# Nanobody designs against a ribosomal subunit interface protein

The target, a ribosomal subunit interface protein from Planctomycetota (possibly one domain of it): MQIKISTRHGELAPEQRERLEEKAQKLTKFGRLMAIEIATLHEKGAWSVEFQVSAEHKNDFVATETGPTLEGATDQCLHKIESQLKRYKEKTQNHKGDVPQSGVPSRSAGLAPGEAE

The starting nanobody, numbered sequentially along the chain: QVQLVESGGGLVQAGGSLRLSCAASGFTPSRYARGWYRQAPGKEREFVAAILWLLEGTYYADSVKGRFTISRDNAKNTVYLQMNSLKPEDTAVYYCAVLRFSGNVFRLEYLYWGQGTQVTVSS

Computed backbone of the complex, before any changes:
């Protein structure tokens, strides 16, 4: 498994990069992962973090969060990814029944196209 | 008010190319993933392509891999779909969408949805 971290502006301190890798590595407890890709951006006083986690059978899971700290945005991404990986692991261990199908969107709850203000 | 406006559709011969555009207004769309979906008559709407915001990673339906390319211009709040080597099977209304990333890439939920642009590929 490979963990790749990239930044869009500047560079992470070595300690920040190491901490991010340690947190990402803990995702492996939820199943066999092929790759974890992470991008960070620090801009205008906010941190944005995006995770792309590749599991087996071409299942990719993503999360994107923005917040005032790198650690906070990272933790929010991890919680979302962990939740999805737990669901995926439970389904695959209980009789591979509900593998996500490709391609069909669903509407957001409570919004129709063009209704946002 | 959020608006997504697709353009660039039309009639083209098999083997030809088209470039679709999706301009967004009424919010700051550069911070969201964007995607393209299509619906042929009598069929369910299907995923075509998506592009992540920060990683800029791209995803394609198997039926279009190697022929279609998604890209974005954040300064113009616009997403493009370059469609090459078009086939009659690509005939559909193409919709762009702003996507909520919170799980599996192929089961993403959209936040906003355009009115669509017709693509017709003649044999």
């Amino acid at each position: 498994m490979q963990i790749k971290i990239s930044t869009r502006h500047g560079e992470l301190a070595p300690e920040q990069r190491e901490r991010l890798e340690e947190k990402a590595q803990k995702l492996t407890k939820f199943g066999r992962l092929m790759a974890i890709e992470i991008a960070t951006l620090h801009e205008k006083g906010a941190w944005s973090v995006e995770f792309q986690v590749s599991a087996e059978h071409k299942n990719d899971f993503v999360a994107t969060e923005t917040g005032p700290t790198l650690e906070g945005a990272t933790d929010q991404c991890l919680h979302k990814i962990e939740s999805q990986l737990k669901r995926y692991k439970e389904k695959t261990q209980n009789h591979k029944g509900d593998v996500p199908q490709s391609g069909v969107p669903s509407r957001s709850a409570g919004l129709a196209p063009g209704e946002a203000e | 008010q959020v608006q997504l406006v697709e353009s660039g559709g039309g009639l083209v011969q098999a083997g030809g190319s088209l470039r679709l555009s999706c301009a967004a207004s009424g919010f700051t769309p550069s911070r969201y993933a964007r995607g393209w979906y299509r619906q042929a008559p009598g069929k369910e709407r299907e995923f075509v392509a998506a592009i992540l915001w920060l990683l800029e990673g791209t995803y394609y339906a198997d039926s279009v891999k190697g022929r279609f390319t998604i890209s974005r211009d954040n300064a113009k709040n616009t997403v493009y779909l370059q469609m090459n080597s078009l086939k009659p099977e690509d005939t559909a209304v193409y919709y762009c969408a702003v996507l909520r990333f919170s799980g599996n890439v192929f089961r993403l939920e959209y936040l906003y949805w355009g009115q669509g642009t017709q693509v017709t590929v003649s044999s």

All structures and binding effects here were computed, so however plausible, they remain unmeasured predictions.

## Design 1: V105R/Y110P

In the nanobody's CDR3, Val105 lay against target Asp60 and Val62, hydrogen-bonding backbone to backbone with Asp60, while Tyr110 touched target Ser106 and Arg107. Judged against the starting design, the variant's predicted hold was looser. No reliable pose emerged, leaving the cause open.

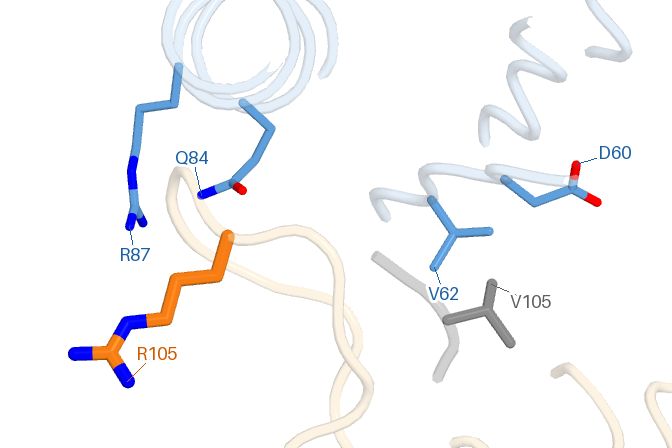
V105R, overlaid on the earlier pose near target Asp60 and Val62, with the old side chain gray, the new one orange and target residues blue. Here and below, any dashes link polar atoms that lie close in one sampled model; the text follows the consensus of the predictions, so the two can differ.

## Design 2: L54I/S102D

Leu54 in CDR2 sat on the target's sheet at Ala39, Leu41 and Ser48 to Glu50, with backbone hydrogen bonds to Arg8 and Glu50. Ser102 grazed target Val62 and Gln84. The variant was predicted to be a much weaker binder than the start. It could not be placed confidently, so neither mutation could be singled out.

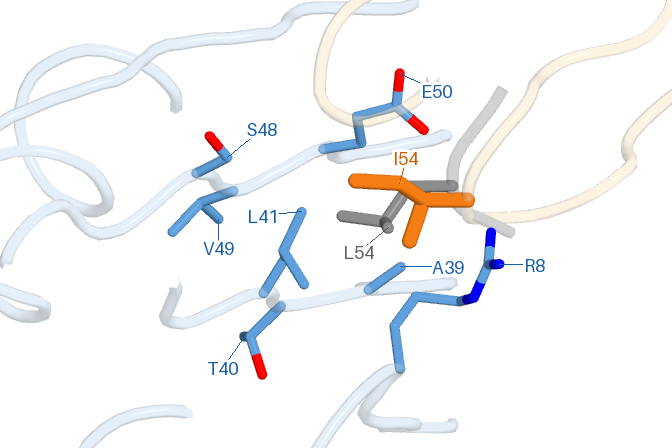
L54I beside target Arg8, Ala39, Leu41 and Glu50.

## Design 3: W53A/G57S

In CDR2, Trp53 rested on target Ser48 and Thr64, while Gly57 made no lasting contact. Computed affinity was higher, making this the best design so far. In a shifted pose, Ala53 hydrogen-bonded through its backbone to target Glu50, and Ser57 bonded to Gln52. Removing the bulky indole may have let the loop settle against these polar residues.

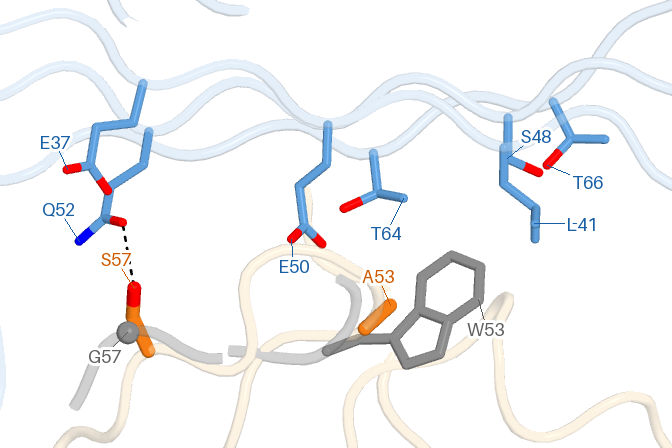
W53A/G57S near target Ser48, Glu50, Gln52 and Thr64.

## Design 4: R31T/L55I

Arg31 in CDR1 lay on target Leu41 and hydrogen-bonded to Ser48 and the Glu43 backbone. Leu55 touched target Glu37, Ala39 and Gln52. The pair left the nanobody a weaker predicted binder than design 3. Ile55 stayed well engaged, but Thr31 only skimmed the sheet, probably too short to replace arginine's bonds.

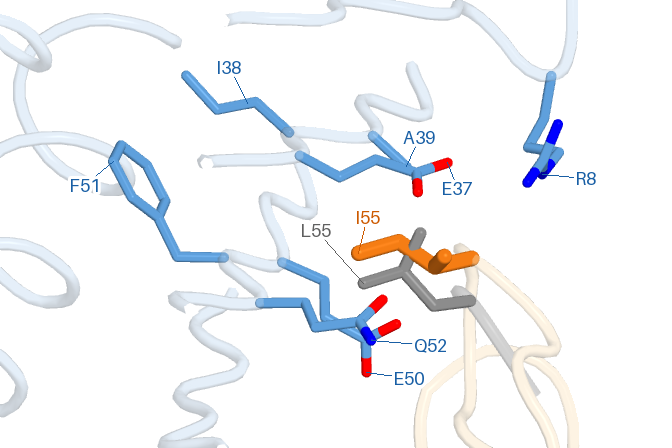
L55I among target Glu37, Ala39, Glu50 and Gln52.

## Design 5: A53Y/T58S/G103L

Ala53 and Gly103 made backbone hydrogen bonds to target Glu50 and Val62 respectively, and Thr58 had no steady partner. The prediction was a setback from design 3. The pose moved, and although Tyr53 kept its bond, Leu103 traded the Val62 bond for contact with target Gln84. Glycine's flexibility may be needed for that backbone pairing.

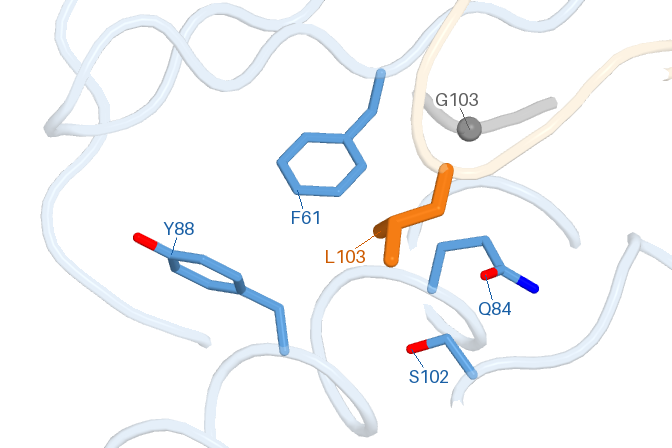
G103L near target Phe61 and Gln84, with the old binder overlaid on the new pose.

## Design 6: L52T/L54I/N104S

Leu52 covered target Glu50, Gln52 and Val62, Leu54 occupied its patch around Ala39, and Asn104 brushed Gln84. The modelled hold was firmer than design 3's, making this the best design so far.

With the pose adjusted, Thr52 hydrogen-bonded to target Glu50, a carboxylate plausibly better served by a hydroxyl than by leucine. Ser104 touched target Phe61 and Gln84 and paired with the Val62 backbone. Ile54 kept its backbone bonds but lost target Thr40 and Leu41. The new hydrogen bonds may explain the gain, though no mutation was isolated.

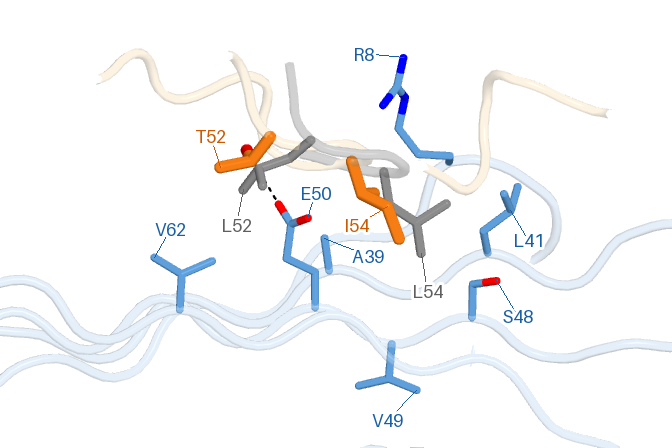
L54I/L52T near target Arg8, Ala39, Glu50 and Val62.

## Design 7: R31S/S102D/S104R

Arg31 hydrogen-bonded to target Glu43, Ala46 and Ser48, Ser102 grazed Val62, Lys80 and Gln84, and Ser104 paired with Val62. Against design 6, this was a far weaker predicted binder. The pose shifted, Ser31 and Asp102 made only glancing contacts, and Arg104 made no steady ones. Gly103 also lost target Val62, suggesting that both CDR1 and CDR3 had loosened.

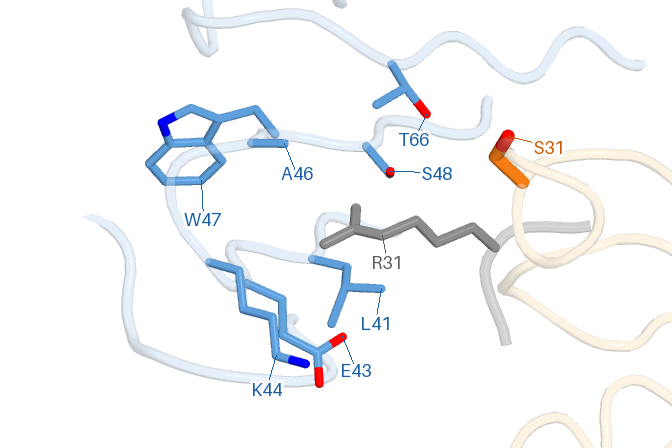
R31S near target Glu43, Ala46 and Ser48.

## Design 8: V105K/Y110W

Val105 rested on target Asp60, and Tyr110 on target Pro105. Predicted affinity was lower than design 6's. Trp110 added target Pro113, but Lys105 scarcely reached Asp60 despite their opposite charges. The nanobody's Arg31 and Ser104 each lost a hydrogen bond, which perhaps outweighed the extra packing.

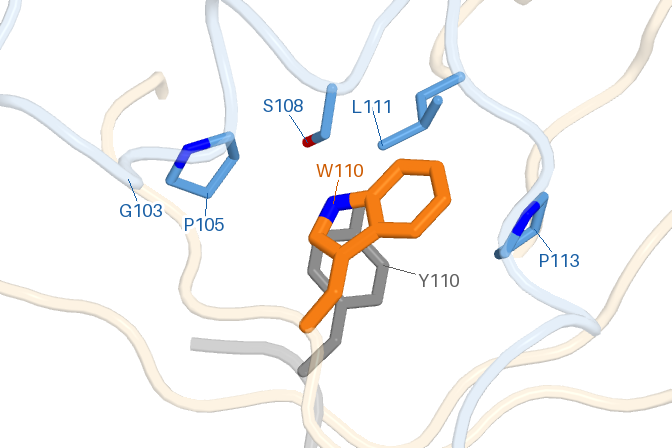
Y110W beside target Pro105 and Pro113.

## Design 9: Y59Q/F101W

Tyr59 hydrogen-bonded to target Gln52 and Asp60 and lay on Val62. Phe101 also touched Val62 and paired with the Thr64 backbone. These mutations left a much weaker predicted binder than design 6. In the shifted pose Gln59 lost its contacts, Trp101 only grazed Val62, and CDR3's backbone pairing disappeared. The original rings seemingly fitted around Val62 better.

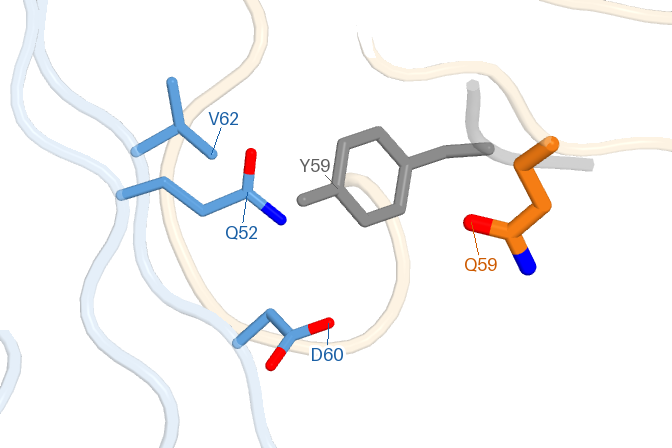
Y59Q near target Gln52, Asp60 and Val62.

## Design 10: R31N/L111Q

Arg31 reached target Glu43, Ala46 and Ser48, while Leu111 skimmed the target's tail. The calculation indicated a setback from design 6. Asn31 bonded to target Ser48 and Thr66 but no longer to Glu43 or Ala46, and Gln111 had no stable contact. As the pose moved, Ser104 lost target Val62. Polarity apparently could not substitute for arginine's reach.

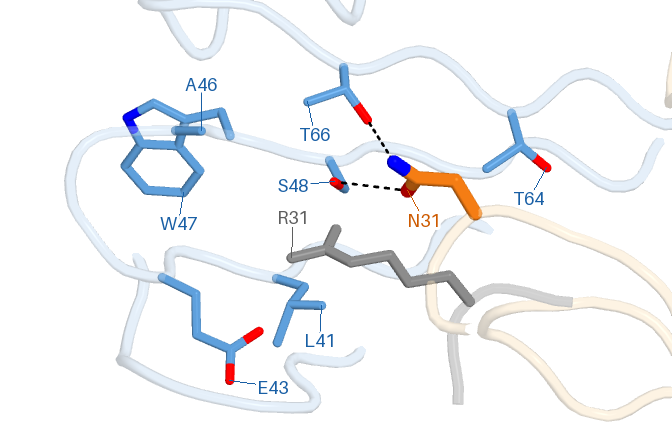
R31N near target Glu43, Ala46, Ser48 and Thr66.

## Design 11: I54L/L55I

Ile54 touched target Arg8, Ala39 and Ser48 to Glu50, and Leu55 touched Glu37, Ala39, Glu50 and Gln52. The predicted hold was firmer than design 6's, making this the best design so far. In a shifted pose, Leu54 regained target Thr40 and Leu41, while Ile55 gave up Ala39. Leucine probably filled the patch at 54 more completely, although the two mutations acted together.

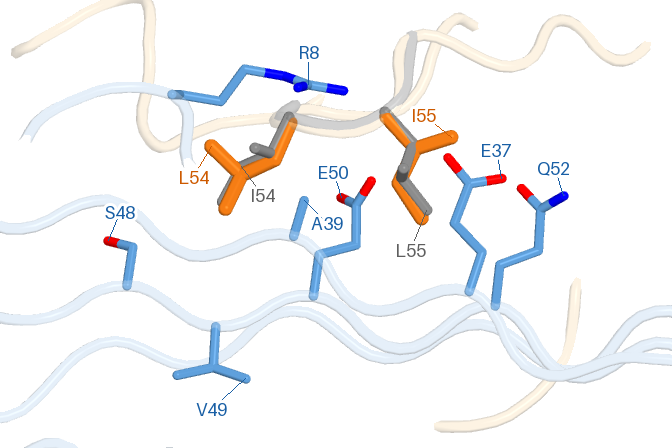
I54L/L55I against target Glu37, Ala39 and Glu50.

## Design 12: A53G/I55V

Ala53 and Ile55 both made backbone hydrogen bonds to target Glu50, and Ile55 also contacted Glu37 and Gln52. Set against design 11, the variant was predicted to bind far more weakly. No dependable pose was found. Trimming both side chains may have left CDR2 too flexible and loosely packed.

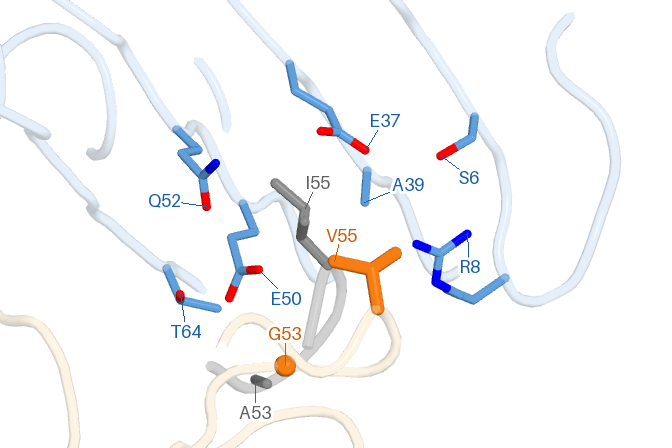
I55V/A53G, overlaid on the earlier pose near target Glu37, Glu50 and Gln52.

## Design 13: L54I/I55L/R107Q

Leu54 and Ile55 sat around target Glu50, while Arg107 touched Gln84 near the like-charged Arg87. Computed affinity was much lower than design 11's. Ile54 again lost target Thr40 and Leu41, Leu55 exchanged Gln52 for Ala39, and Gln107 kept Gln84. Reversing the previous gain probably contributed, and removing the charge at 107 did not compensate.

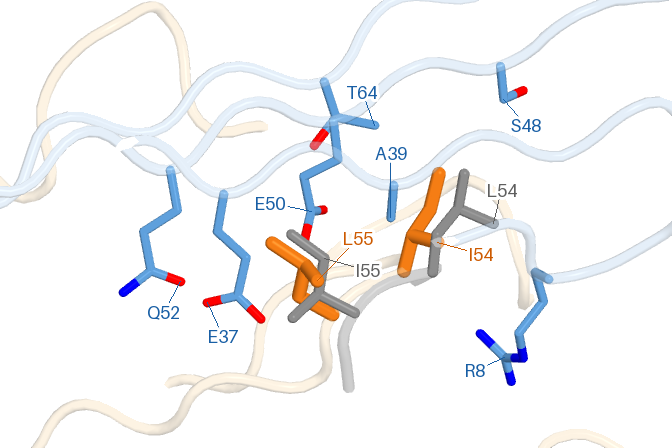
L54I/I55L near target Glu37, Ala39, Glu50 and Thr64.

## Design 14: E56M/R100M

Glu56 brushed target Glu50, and Arg100 lay near target Lys80, both like-charge pairings. The mutations left a far weaker predicted binder than design 11. The nanobody adopted a different pose, with Met56 grazing Glu50 and Met100 lacking a steady partner. These contacts did not explain the loss.

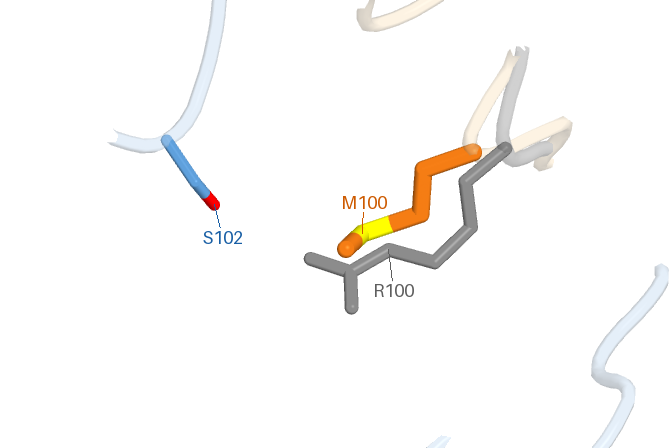
R100M near target Ser102, with the old binder overlaid on the new pose.

## Design 15: F101Y/S104F/F106G

Phe101 and Ser104 paired with the backbone of target Thr64 and Val62 respectively, and Phe106 rested on target Pro105. The prediction was a large setback from design 11. Tyr101 kept its contacts in the shifted pose, but Phe104 lost Val62 and Gly106 lost Pro105. Bulk at 104 may have disrupted the pairing.

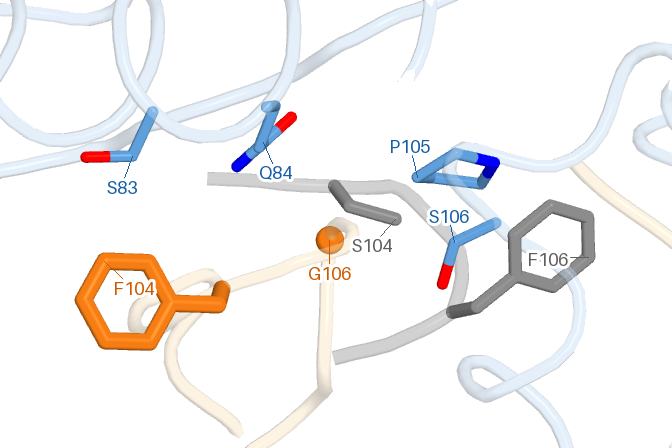
S104F/F106G near target Gln84 and Pro105, with the old binder overlaid on the new pose.

## Design 16: I55F/Y59R/R100Y

Ile55 touched target Glu37, Glu50 and Gln52, Tyr59 bonded to Gln52 and Asp60, and Arg100 neighbored Lys80. The modelled hold was much looser than design 11's. Phe55 covered more of the sheet, but Arg59 and Tyr100 barely engaged. The pose moved and CDR3 lost backbone bonds to target Val62 and Thr64, losses that added packing apparently could not offset.

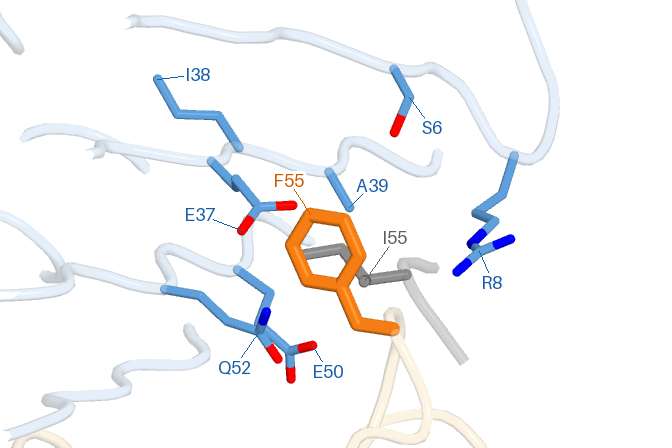
I55F beside target Glu37, Ile38, Ala39 and Gln52.

## Design 17: T52R/L54T

Thr52 hydrogen-bonded to target Glu50, and Leu54 filled the patch by Ala39 and Leu41. Against design 11, this was a far weaker predicted binder, without a trustworthy pose. Arginine may have been too large despite its complementary charge, and threonine too small and polar.

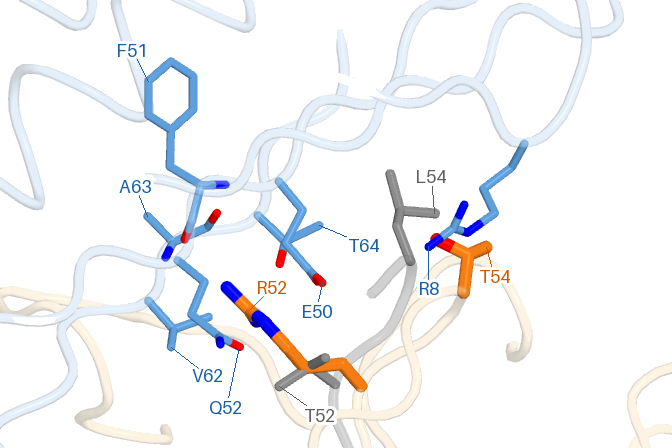
L54T/T52R, overlaid on the earlier pose near target Arg8, Glu50 and Val62.

## Design 18: L54Y/F101Y/G103D

Leu54 lay on the target's sheet, while Phe101 and Gly103 paired with target Thr64 and Val62. Predicted affinity fell far below design 11's, and the placement was uncertain. Since Tyr101 had kept its contacts in design 15, crowding at 54 or lost flexibility at 103 seemed likelier causes.

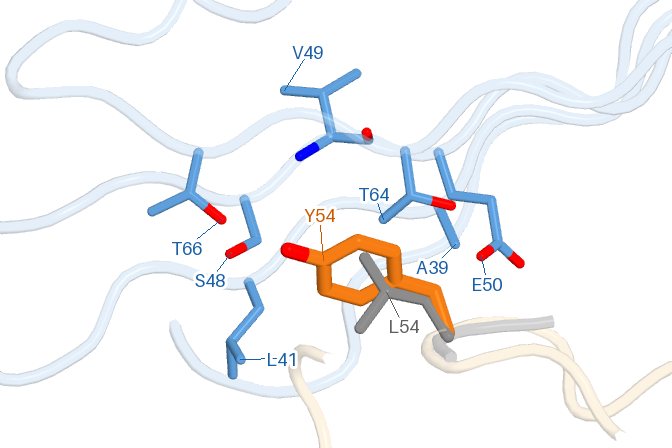
L54Y, overlaid on the earlier pose near target Ala39, Leu41 and Ser48.

## Design 19: A53K/V105L

Ala53 bonded through its backbone to target Glu50, and Val105 touched target Asp60. The pair left a much weaker predicted binder than design 11. With no convincing pose, the cause remained unresolved.

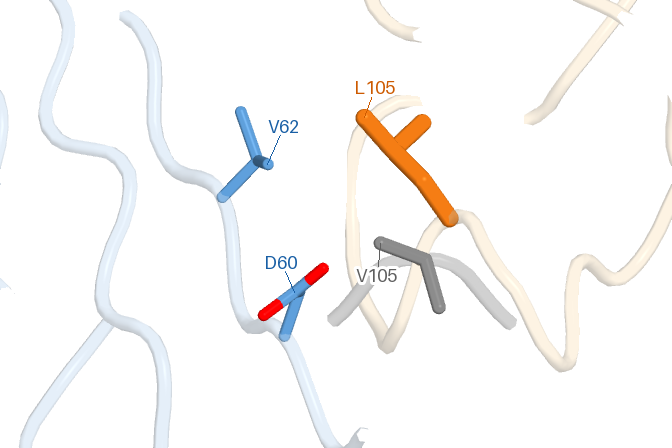
V105L beside target Asp60 and Val62.

## What this target wants from a binder

Design 11 was the best overall, carrying L52T/W53A/L55I/G57S/N104S, with a confidently modelled interface and far better predicted binding than the start.

Its sequence: QVQLVESGGGLVQAGGSLRLSCAASGFTPSRYARGWYRQAPGKEREFVAAITALIESTYYADSVKGRFTISRDNAKNTVYLQMNSLKPEDTAVYYCAVLRFSGSVFRLEYLYWGQGTQVTVSS

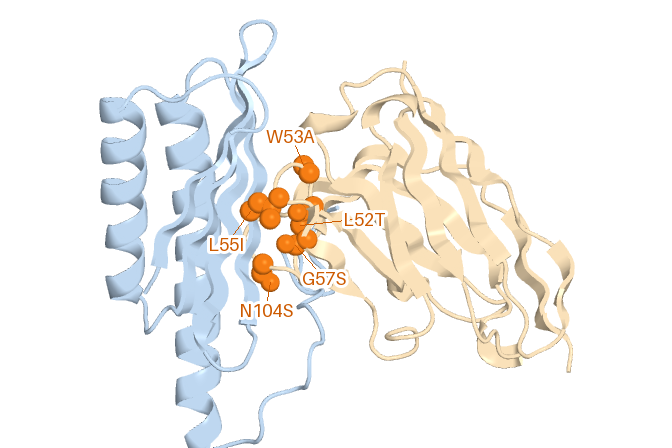
The final complex, with the target pale blue, the binder pale orange and side chains that differ from the start as orange spheres.

The predictions favor a CDR2 seated closely around target Glu50: a small hydroxyl at 52, alanine at 53, and leucine and isoleucine at 54 and 55, with the backbone of 53 to 55 supplying hydrogen bonds. Ser57 adds a bond to target Gln52, and Tyr59 bridges Gln52 and Asp60. In CDR1 they favor the long Arg31, which reaches target Glu43 and Ser48.

In CDR3 they favor backbone pairing with target Val62 and Thr64, supported by an aromatic ring at 101, glycine at 103, serine at 104 and the compact Val105. They argue against shortening Arg31, replacing Tyr59, putting bulk at 103 or 104, or choosing mutations by charge alone. Because every design combined mutations, each of these single-position preferences is an inference.